Researcher: The target is an ArsR family transcriptional regulator from Actinomycetes, and the binder is a 67-residue minibinder. Structures and binding outcomes alike are computed from modelled interfaces, and none of them is measured.
Target sequence: MRAELFHPDRGEISLNKVLHALSDPIRRDIARTLYEGGPMVCGRLSYPIAKSTLSHHLKVLRESGLMATEIRGTSRVISLRRTDIDLRFPGLLDAVQVTAPAPEAAPMAGPRREMASARG
Starting binder sequence: SPAERAFNAFFAAVKEQYRLNKKRLSDLIQSGDKSKKTLKTMRTLRVMIAQLEKIIAKLDRKKREAQ

Modelled complex:
């Protein structure tokens, strides 16, 4: 049995740590992806960065209280702790544009945004 | 009401965090430290300050709509 990963309880979630976690555009995009698509296997995230850099981003998100990680065999399922954040910081996710559609193409790009694949 | 007290407490916490982050940024600017680490910290603080401004604007709007 692997030791449980650290997740702050709802009442321990720090405003400054949440803002710091969302100060990086990749971490904001991961949060947005989880907001729109719900829980996903960690391995489905694909960014042009080193694996160790992605691992660090996921740790920052987890320890801030924004993201939960469940270890399932050899896979990690990640999800946004939306209810906890909304209860602690009403309106924060919207204000920092986690709830807005990803700006991956020009505003007129519509359905050809390749919505079939989850991108983390 | 309990809901109103929770909203006011959160709004106050946001304003205080805004003040603290602005002070920290100001102190770093005044230090004259141009190291790569300090410049990165300043960039992060600027993003966090902008986020706090957006949150304040949203909470102000919500407060006005409740009147």
């Amino acid at each position: 049995m692997r030791a449980e990963l650290f997740h702050p309880d709802r009442g321990e979630i720090s405003l400054n740590k949440v803002l710091h976690a969302l100060s990086d555009p990749i971490r904001r995009d991961i949060a947005r992806t989880l907001y729109e698509g719900g829980p996903m296997v960690c391995g489905r995230l694909s960014y042009p960065i080193a694996k160790s850099t992605l691992s660090h981003h996921l740790k920052v998100l987890r320890e801030s209280g924004l993201m939960a990680t469940e270890i399932r065999g050899t896979s990690r399922v990640i999800s946004l702790r939306r209810t906890d954040i909304d209860l602690r910081f009403p309106g924060l996710l919207d204000a920092v544009q986690v709830t807005a559609p990803a700006p991956e193409a020009a505003p007129m790009a519509g359905p050809r945004r390749e919505m079939a694949s989850a991108r983390g | 009401s309990p809901a109103e007290r929770a909203f006011n407490a959160f709004f106050a916490a946001v304003k205080e965090q805004y003040r603290l982050n602005k002070k920290r940024l100001s102190d770093l600017i005044q230090s004259g430290d141009k190291s790569k680490k300090t410049l990165k910290t300043m960039r992060t603080l600027r993003v966090m300050i902008a986020q706090l401004e957006k949150i304040i604007a949203k909470l102000d709007r919500k407060k006005r709509e409740a009147q």
The first edit is F10L, in the binder's helix 1. It swaps an aromatic ring for a smaller, branched aliphatic side chain. How does it fare?

Modeller: F10L is predicted to bind worse than the starting design, so the start remains the best design so far. The binder's F10 packs against F89 and P90 of the target. L10 leaves both and rests on G91 and L92 instead. Some contacts appear elsewhere, including the binder's A6 against P90, but they don't make up the difference. A likely reason is that leucine has no aromatic ring to lay against F89 and P90.

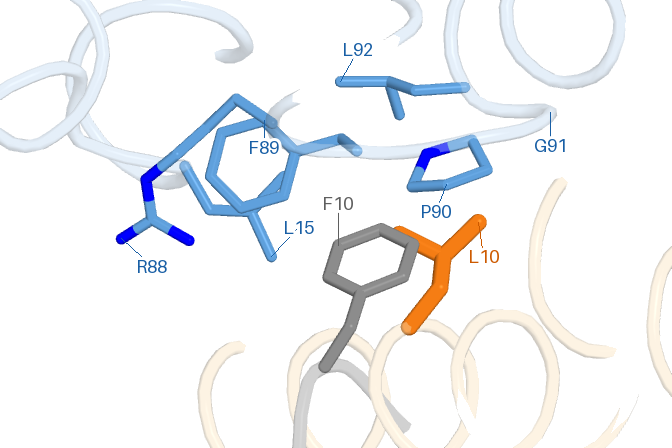
F10L in close-up, with the old side chain in gray, the new one in orange and the target's L15, R88, F89, P90, G91 and L92 in blue. Here and below, any dashes link polar atoms that lie close in one sampled model; the discussion ignores those that don't recur across predictions.

Researcher: Next come two edits together in helix 2, Q51S/I55R. One shortens a polar side chain, and the other turns an aliphatic one into a long, positively charged one. What happens?

Modeller: Computed binding goes down sharply, and the starting design stays in front. In that design, Q51 packs on the target's L19 and V96 and its side chain hydrogen-bonds to the backbone of L22, while I55 sits against L92 and A95. With both edits made, the model no longer places the binder reliably, so there are no new contacts to read. Arginine's charge probably suits the greasy surface of L92 and A95 poorly, but the edits came as a pair and the loss can't be pinned on either one.

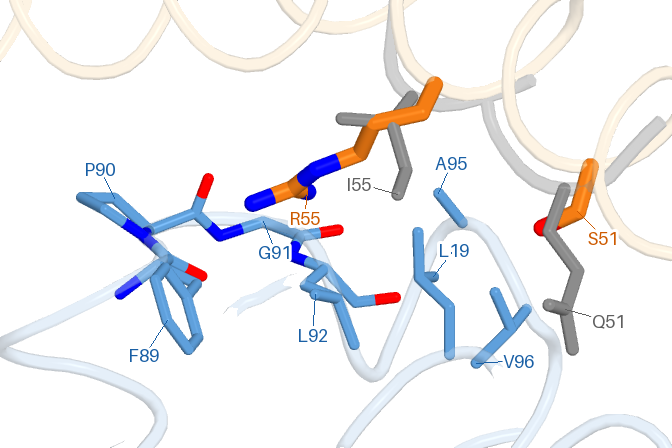
Q51S/I55R, with the variant laid onto the earlier design's pose, near the target's L19, F89, P90, G91, L92, A95 and V96.

Researcher: Now Q30A/K58Y, again measured against the starting design. Q30 is in helix 1 and K58 in helix 2. The second edit gives up a positive charge for an aromatic ring.

Modeller: This variant is predicted to bind better, and it becomes the best design so far, so A30 and Y58 are both carried forward. K58 touches G91, D94 and A95 of the target and forms a salt bridge with D94. Y58 gives up the salt bridge and keeps its packing on G91 and A95, and the binder's I55 now also reaches V96. Position 30 has no steady contact with the target before or after. The contacts therefore point towards Y58, perhaps because a ring suits the small, nonpolar patch at G91 and A95, but the two edits were never separated.

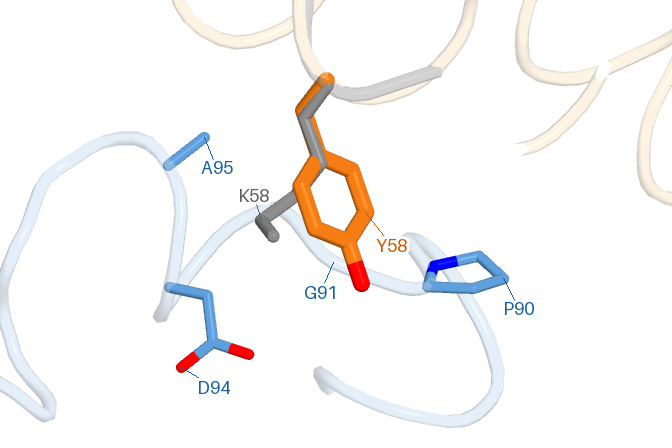
K58Y beside the target's P90, G91, D94 and A95.

Researcher: From that new best, take Q17S/M48E. Position 17 is in helix 1 and gets a shorter polar side chain. Position 48 is in helix 2 and goes from a long, nonpolar side chain to an acid.

Modeller: It is expected to hurt badly, and the best design so far doesn't change. Before the edits, Q17 packs on the target's L15 and N16 and hydrogen-bonds to N16, while M48 covers N16, L19 and H20. Afterwards the model finds no dependable placement for the binder. A negative charge facing L19 is a plausible cause, though this variant alone can't separate M48E from Q17S.

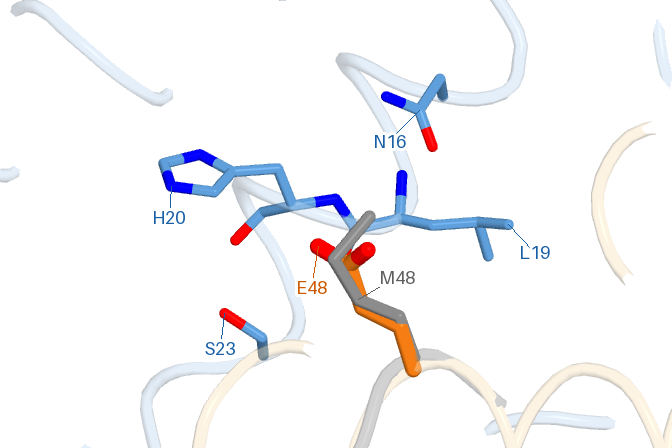
M48E, with the variant laid onto the earlier design's pose, near the target's N16, L19, H20 and S23.

Researcher: Then a single edit, Q51R. Glutamine and arginine are both polar, but arginine is longer and charged. Does position 51 accept it?

Modeller: Apparently not: the variant is predicted to bind much more weakly, and it isn't kept. In the best design so far, Q51 packs on L19, L22 and V96 of the target, and its side chain hydrogen-bonds to the backbone of L22. With R51 the binder loses its well-defined position. Because this edit stands alone, the predicted damage belongs to it. The likely reason is that the extra length and charge don't suit a spot lined by leucines and a valine, where the neutral glutamine fits.

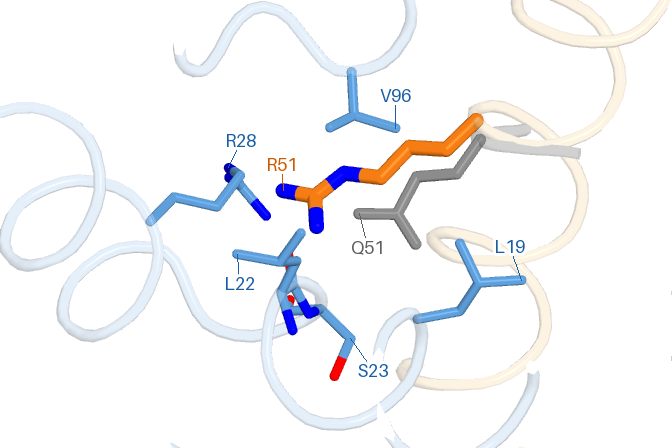
Q51R, with the variant laid onto the earlier design's pose, near the target's L19, L22, S23, R28 and V96.

Researcher: F10L returns, this time on the improved background and joined by V47A in helix 2. V47A trims a small aliphatic side chain to a smaller one.

Modeller: Computed binding drops by a wide margin, so the pair is set aside. As before, L10 trades F89 and P90 for G91 and L92. V47 packs on the target's S23, and A47 hardly reaches it. Contacts also thin out elsewhere: the binder's Q17 leaves L15, N21 loses its hydrogen bond to N16, and Q51 leaves L19. Less side chain at both positions probably means less packing, but how much each edit costs on this background remains open.

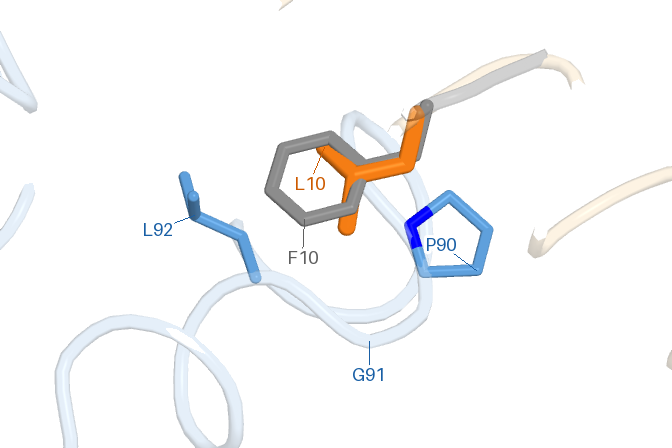
F10L in the F10L/V47A variant, with the old binder laid onto the new pose, near the target's P90, G91 and L92.

Researcher: What if position 10 gets valine instead? F10V is smaller still than leucine.

Modeller: F10V is predicted to bind far worse, and the best design so far holds its place. F10's packing on F89 and P90 is replaced by a faint touch on the target's R88 and P90, and I55 of the binder loses V96. Valine is probably too small to fill the space the ring takes up.

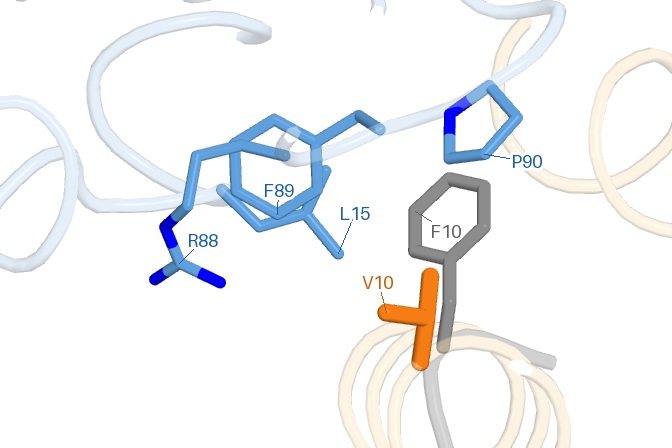
F10V near the target's L15, R88, F89 and P90.

Researcher: Q17G next, on its own. It removes the whole side chain from a position in helix 1.

Modeller: Computed binding barely moves, and the edit isn't carried forward. That is notable, because Q17 packs on the target's L15 and N16 and hydrogen-bonds to N16, and G17 has no steady contact at all. The binder's V14 does pick up packing on L15, which may offset part of the loss. The prediction suggests that Q17's contacts are worth little overall. It also shifts suspicion in the earlier Q17S/M48E variant towards M48E, without proving it.

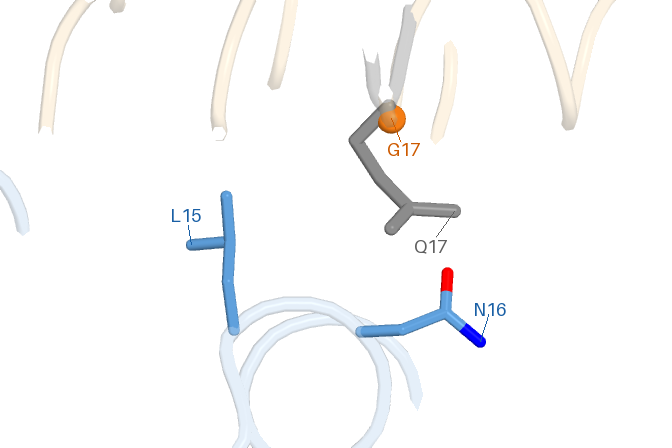
Q17G near the target's L15 and N16.

Researcher: T44H is in helix 2 and puts a bulkier, aromatic side chain where a small polar one was.

Modeller: The variant is predicted to bind worse, so T44 stays. T44 lightly touches H20 and S23 of the target, and H44 lightly touches only H20. Changes further off are mixed. The binder's F10 gains L15, and Q51 now hydrogen-bonds to the backbone of L19, but Q17 loses its packing on L15 and both Q17 and N21 lose their hydrogen bonds to N16. The larger ring may disturb the fit nearby, though the contacts don't settle the matter.

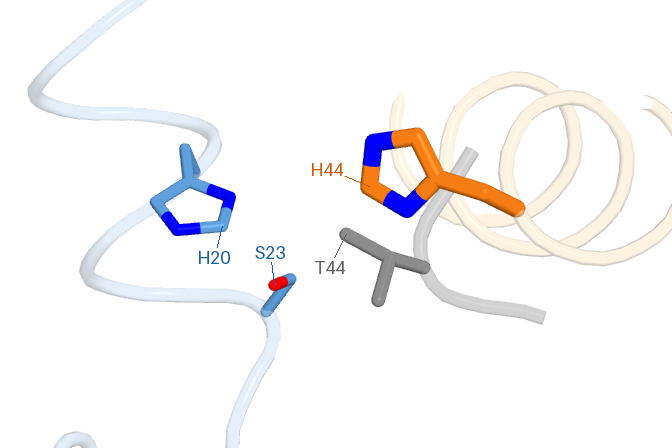
T44H near the target's H20 and S23.

Researcher: Two helix 2 edits now, L52I/Y58L. The first only moves a branch point, while the second takes away the aromatic ring carried since K58Y.

Modeller: Together they are expected to hurt a great deal, and neither is kept. I52 still packs on the target's L19, just as L52 does. Y58 rests on G91 and A95, whereas L58 only grazes R28 and T99. The whole binder shifts on the target: F10 leaves P90 for G91 and A95, and V47 loses S23. Since contact at position 52 survives, losing the ring at 58 looks the more likely cause, but the pair wasn't split.

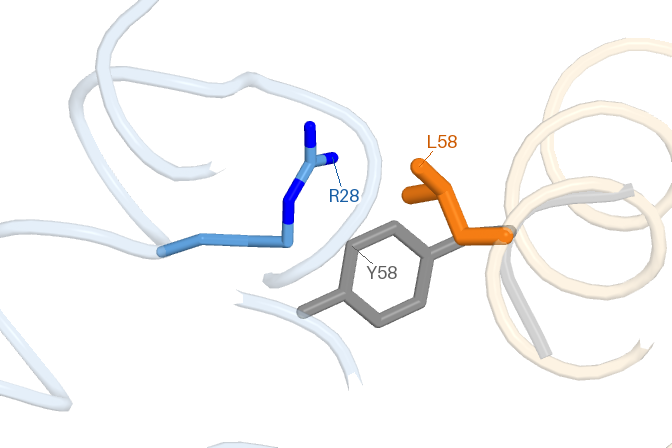
Y58L in the L52I/Y58L variant, with the old binder laid onto the new pose, near the target's R28.

Researcher: Position 10 again, with F10S. This one replaces the ring with a small polar group.

Modeller: F10S is predicted to bind more weakly than the best design so far, and F10 remains. S10 still packs on P90 of the target and its side chain hydrogen-bonds to the backbone of R88, but the packing on F89 is gone. V14 of the binder gains L15. One new hydrogen bond seems not to repay the loss of a large nonpolar ring.

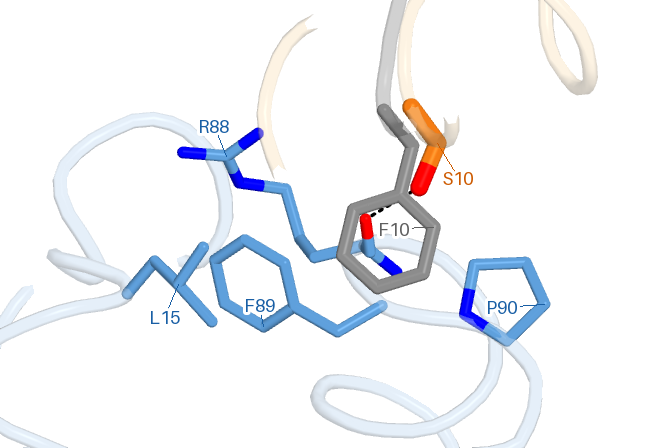
F10S near the target's L15, R88, F89 and P90.

Researcher: Next is N21E/Y58W. N21, in helix 1, becomes an acid, and Y58 becomes a larger aromatic.

Modeller: Predicted binding falls steeply, and the best design so far stands. N21 hydrogen-bonds to the target's N16, and Y58 packs on G91 and A95. With both edits the model can't settle on a reliable placement. The new negative charge at 21 and the extra bulk at 58 are both possible causes, and nothing here tells them apart. So this result doesn't show that tryptophan alone fails.

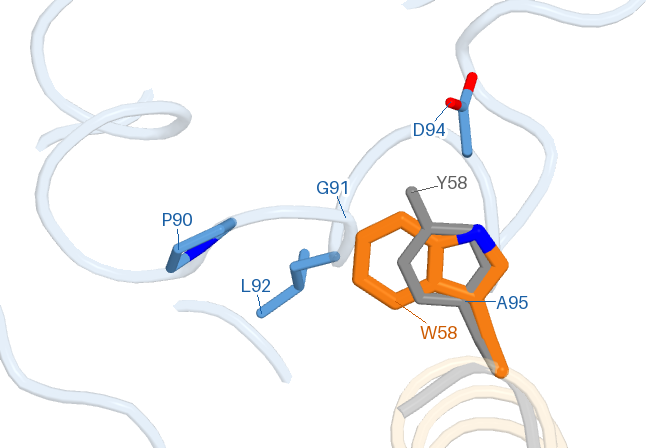
Y58W, with the variant laid onto the earlier design's pose, near the target's P90, G91, L92, D94 and A95.

Researcher: V14E puts an acid in helix 1 in place of a small aliphatic side chain.

Modeller: It is predicted to bind much worse, so V14 is retained. V14 makes only light contact with the target's L15, yet with E14 the binder has no dependable position. A light contact evidently doesn't mean that any side chain will do. A longer, negatively charged group is probably unwelcome so close to a leucine.

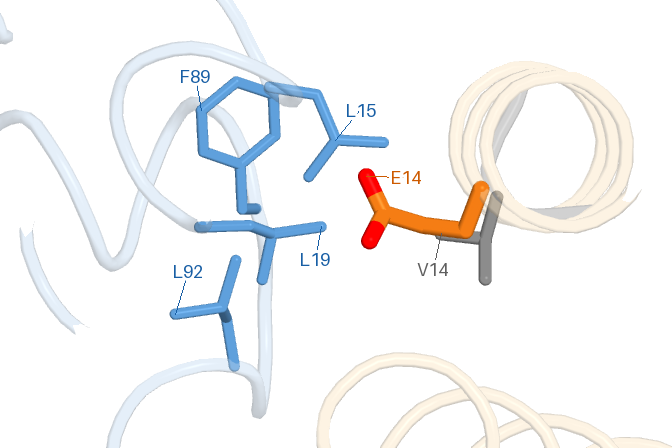
V14E, with the variant laid onto the earlier design's pose, near the target's L15, L19, F89 and L92.

Researcher: One more residue at position 10: F10M, which is long, flexible and nonpolar. Could it stand in for the ring?

Modeller: The prediction says no, and by a large margin, so F10 stays. M10 still packs on the target's F89 but loses P90. Nonpolar character and length don't appear to be enough here, which again suggests that the aromatic ring itself matters.

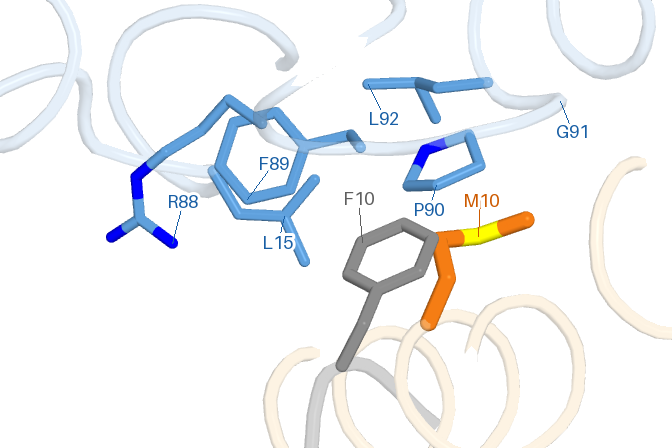
F10M near the target's L15, R88, F89, P90, G91 and L92.

Researcher: Now A13V/L52F, which adds bulk in both helices at once.

Modeller: Computed binding goes down heavily, and neither edit is adopted. F52 keeps the target's L19 and adds L15, while I55 of the binder gains L19. Against that, A13's light touch on L15 disappears with V13, and Q17 loses its packing on N16. The listed contacts don't explain so large a drop. Added bulk may strain the fit, but which edit is responsible is unknown.

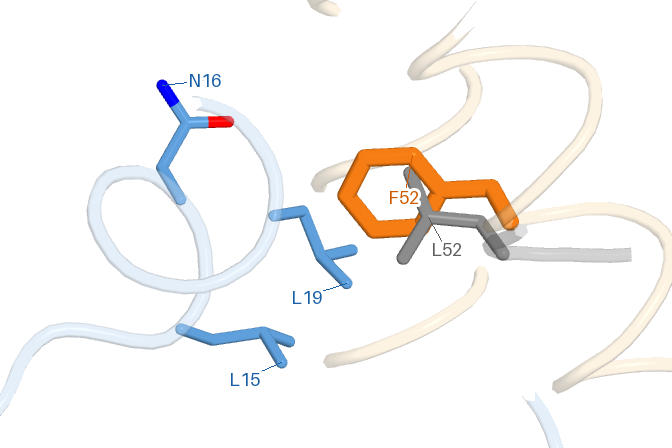
L52F in the A13V/L52F variant, near the target's L15, N16 and L19.

Researcher: Back to position 14 with V14S, a small, uncharged polar side chain in place of valine.

Modeller: This edit is expected to help, and S14 joins A30 and Y58 in the best design so far. S14 touches L15 of the target as lightly as V14 does. The change shows up next door: F10 now packs on L15 as well, while Q17 gives up its packing there. Serine's small size and lack of charge may be what the site tolerates, in contrast to the glutamate, but the contacts explain the gain only in part.

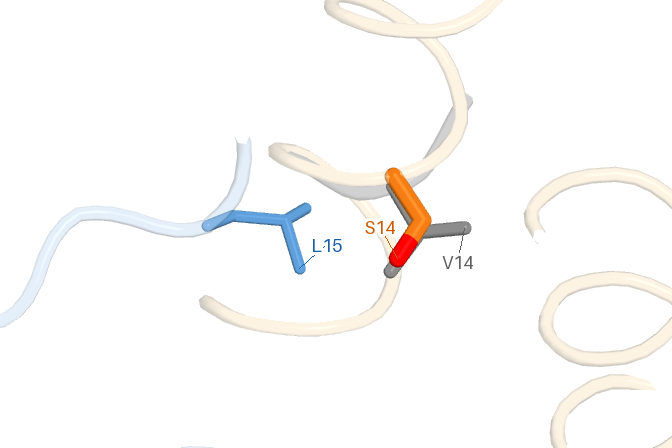
V14S near the target's L15.

Researcher: Which design comes out best overall, and how does it compare with the start?

Modeller: The best is this last variant, which carries V14S, Q30A and K58Y. It is predicted to bind far better than the starting design, and its modelled interface is well defined.
Final binder sequence: SPAERAFNAFFAASKEQYRLNKKRLSDLIASGDKSKKTLKTMRTLRVMIAQLEKIIAYLDRKKREAQ

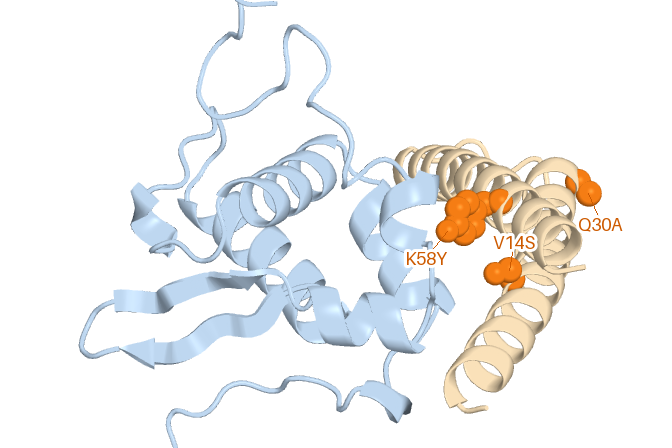
The whole final complex, with the target in pale blue, the binder in pale orange and the side chains that differ from the start shown as orange spheres.

Researcher: So what does this target want from a binder?

Modeller: The predictions favor a mostly nonpolar face built from both binder helices. The clearest lesson is at position 10, where phenylalanine packs on the target's L15, F89, P90 and L92 in the final design. Leucine, valine, serine and methionine are each predicted to do worse there alone, so keep the aromatic ring.

Position 51 favors glutamine, which packs on L19 and V96 and hydrogen-bonds to the backbone of L22. Arginine alone is predicted to be very damaging. Position 14 favors something small and uncharged: serine is predicted to beat valine, and glutamate to fail badly. T44 is better left alone than changed to histidine, while Q17 looks dispensable, since glycine is predicted to do about as well.

Other lessons are less certain because the edits came in pairs. Tyrosine at 58, against G91 and A95, looks better than lysine despite the lost salt bridge with D94, and the variants that replaced it with leucine or tryptophan both did much worse. Nonpolar side chains at 47, 48, 52 and 55 line S23, L19, H20, L92, A95 and V96, and every variant that altered one of them also lost heavily. What the predictions advise against most is placing a charge where the binder faces the target's leucines, and giving up the ring at position 10.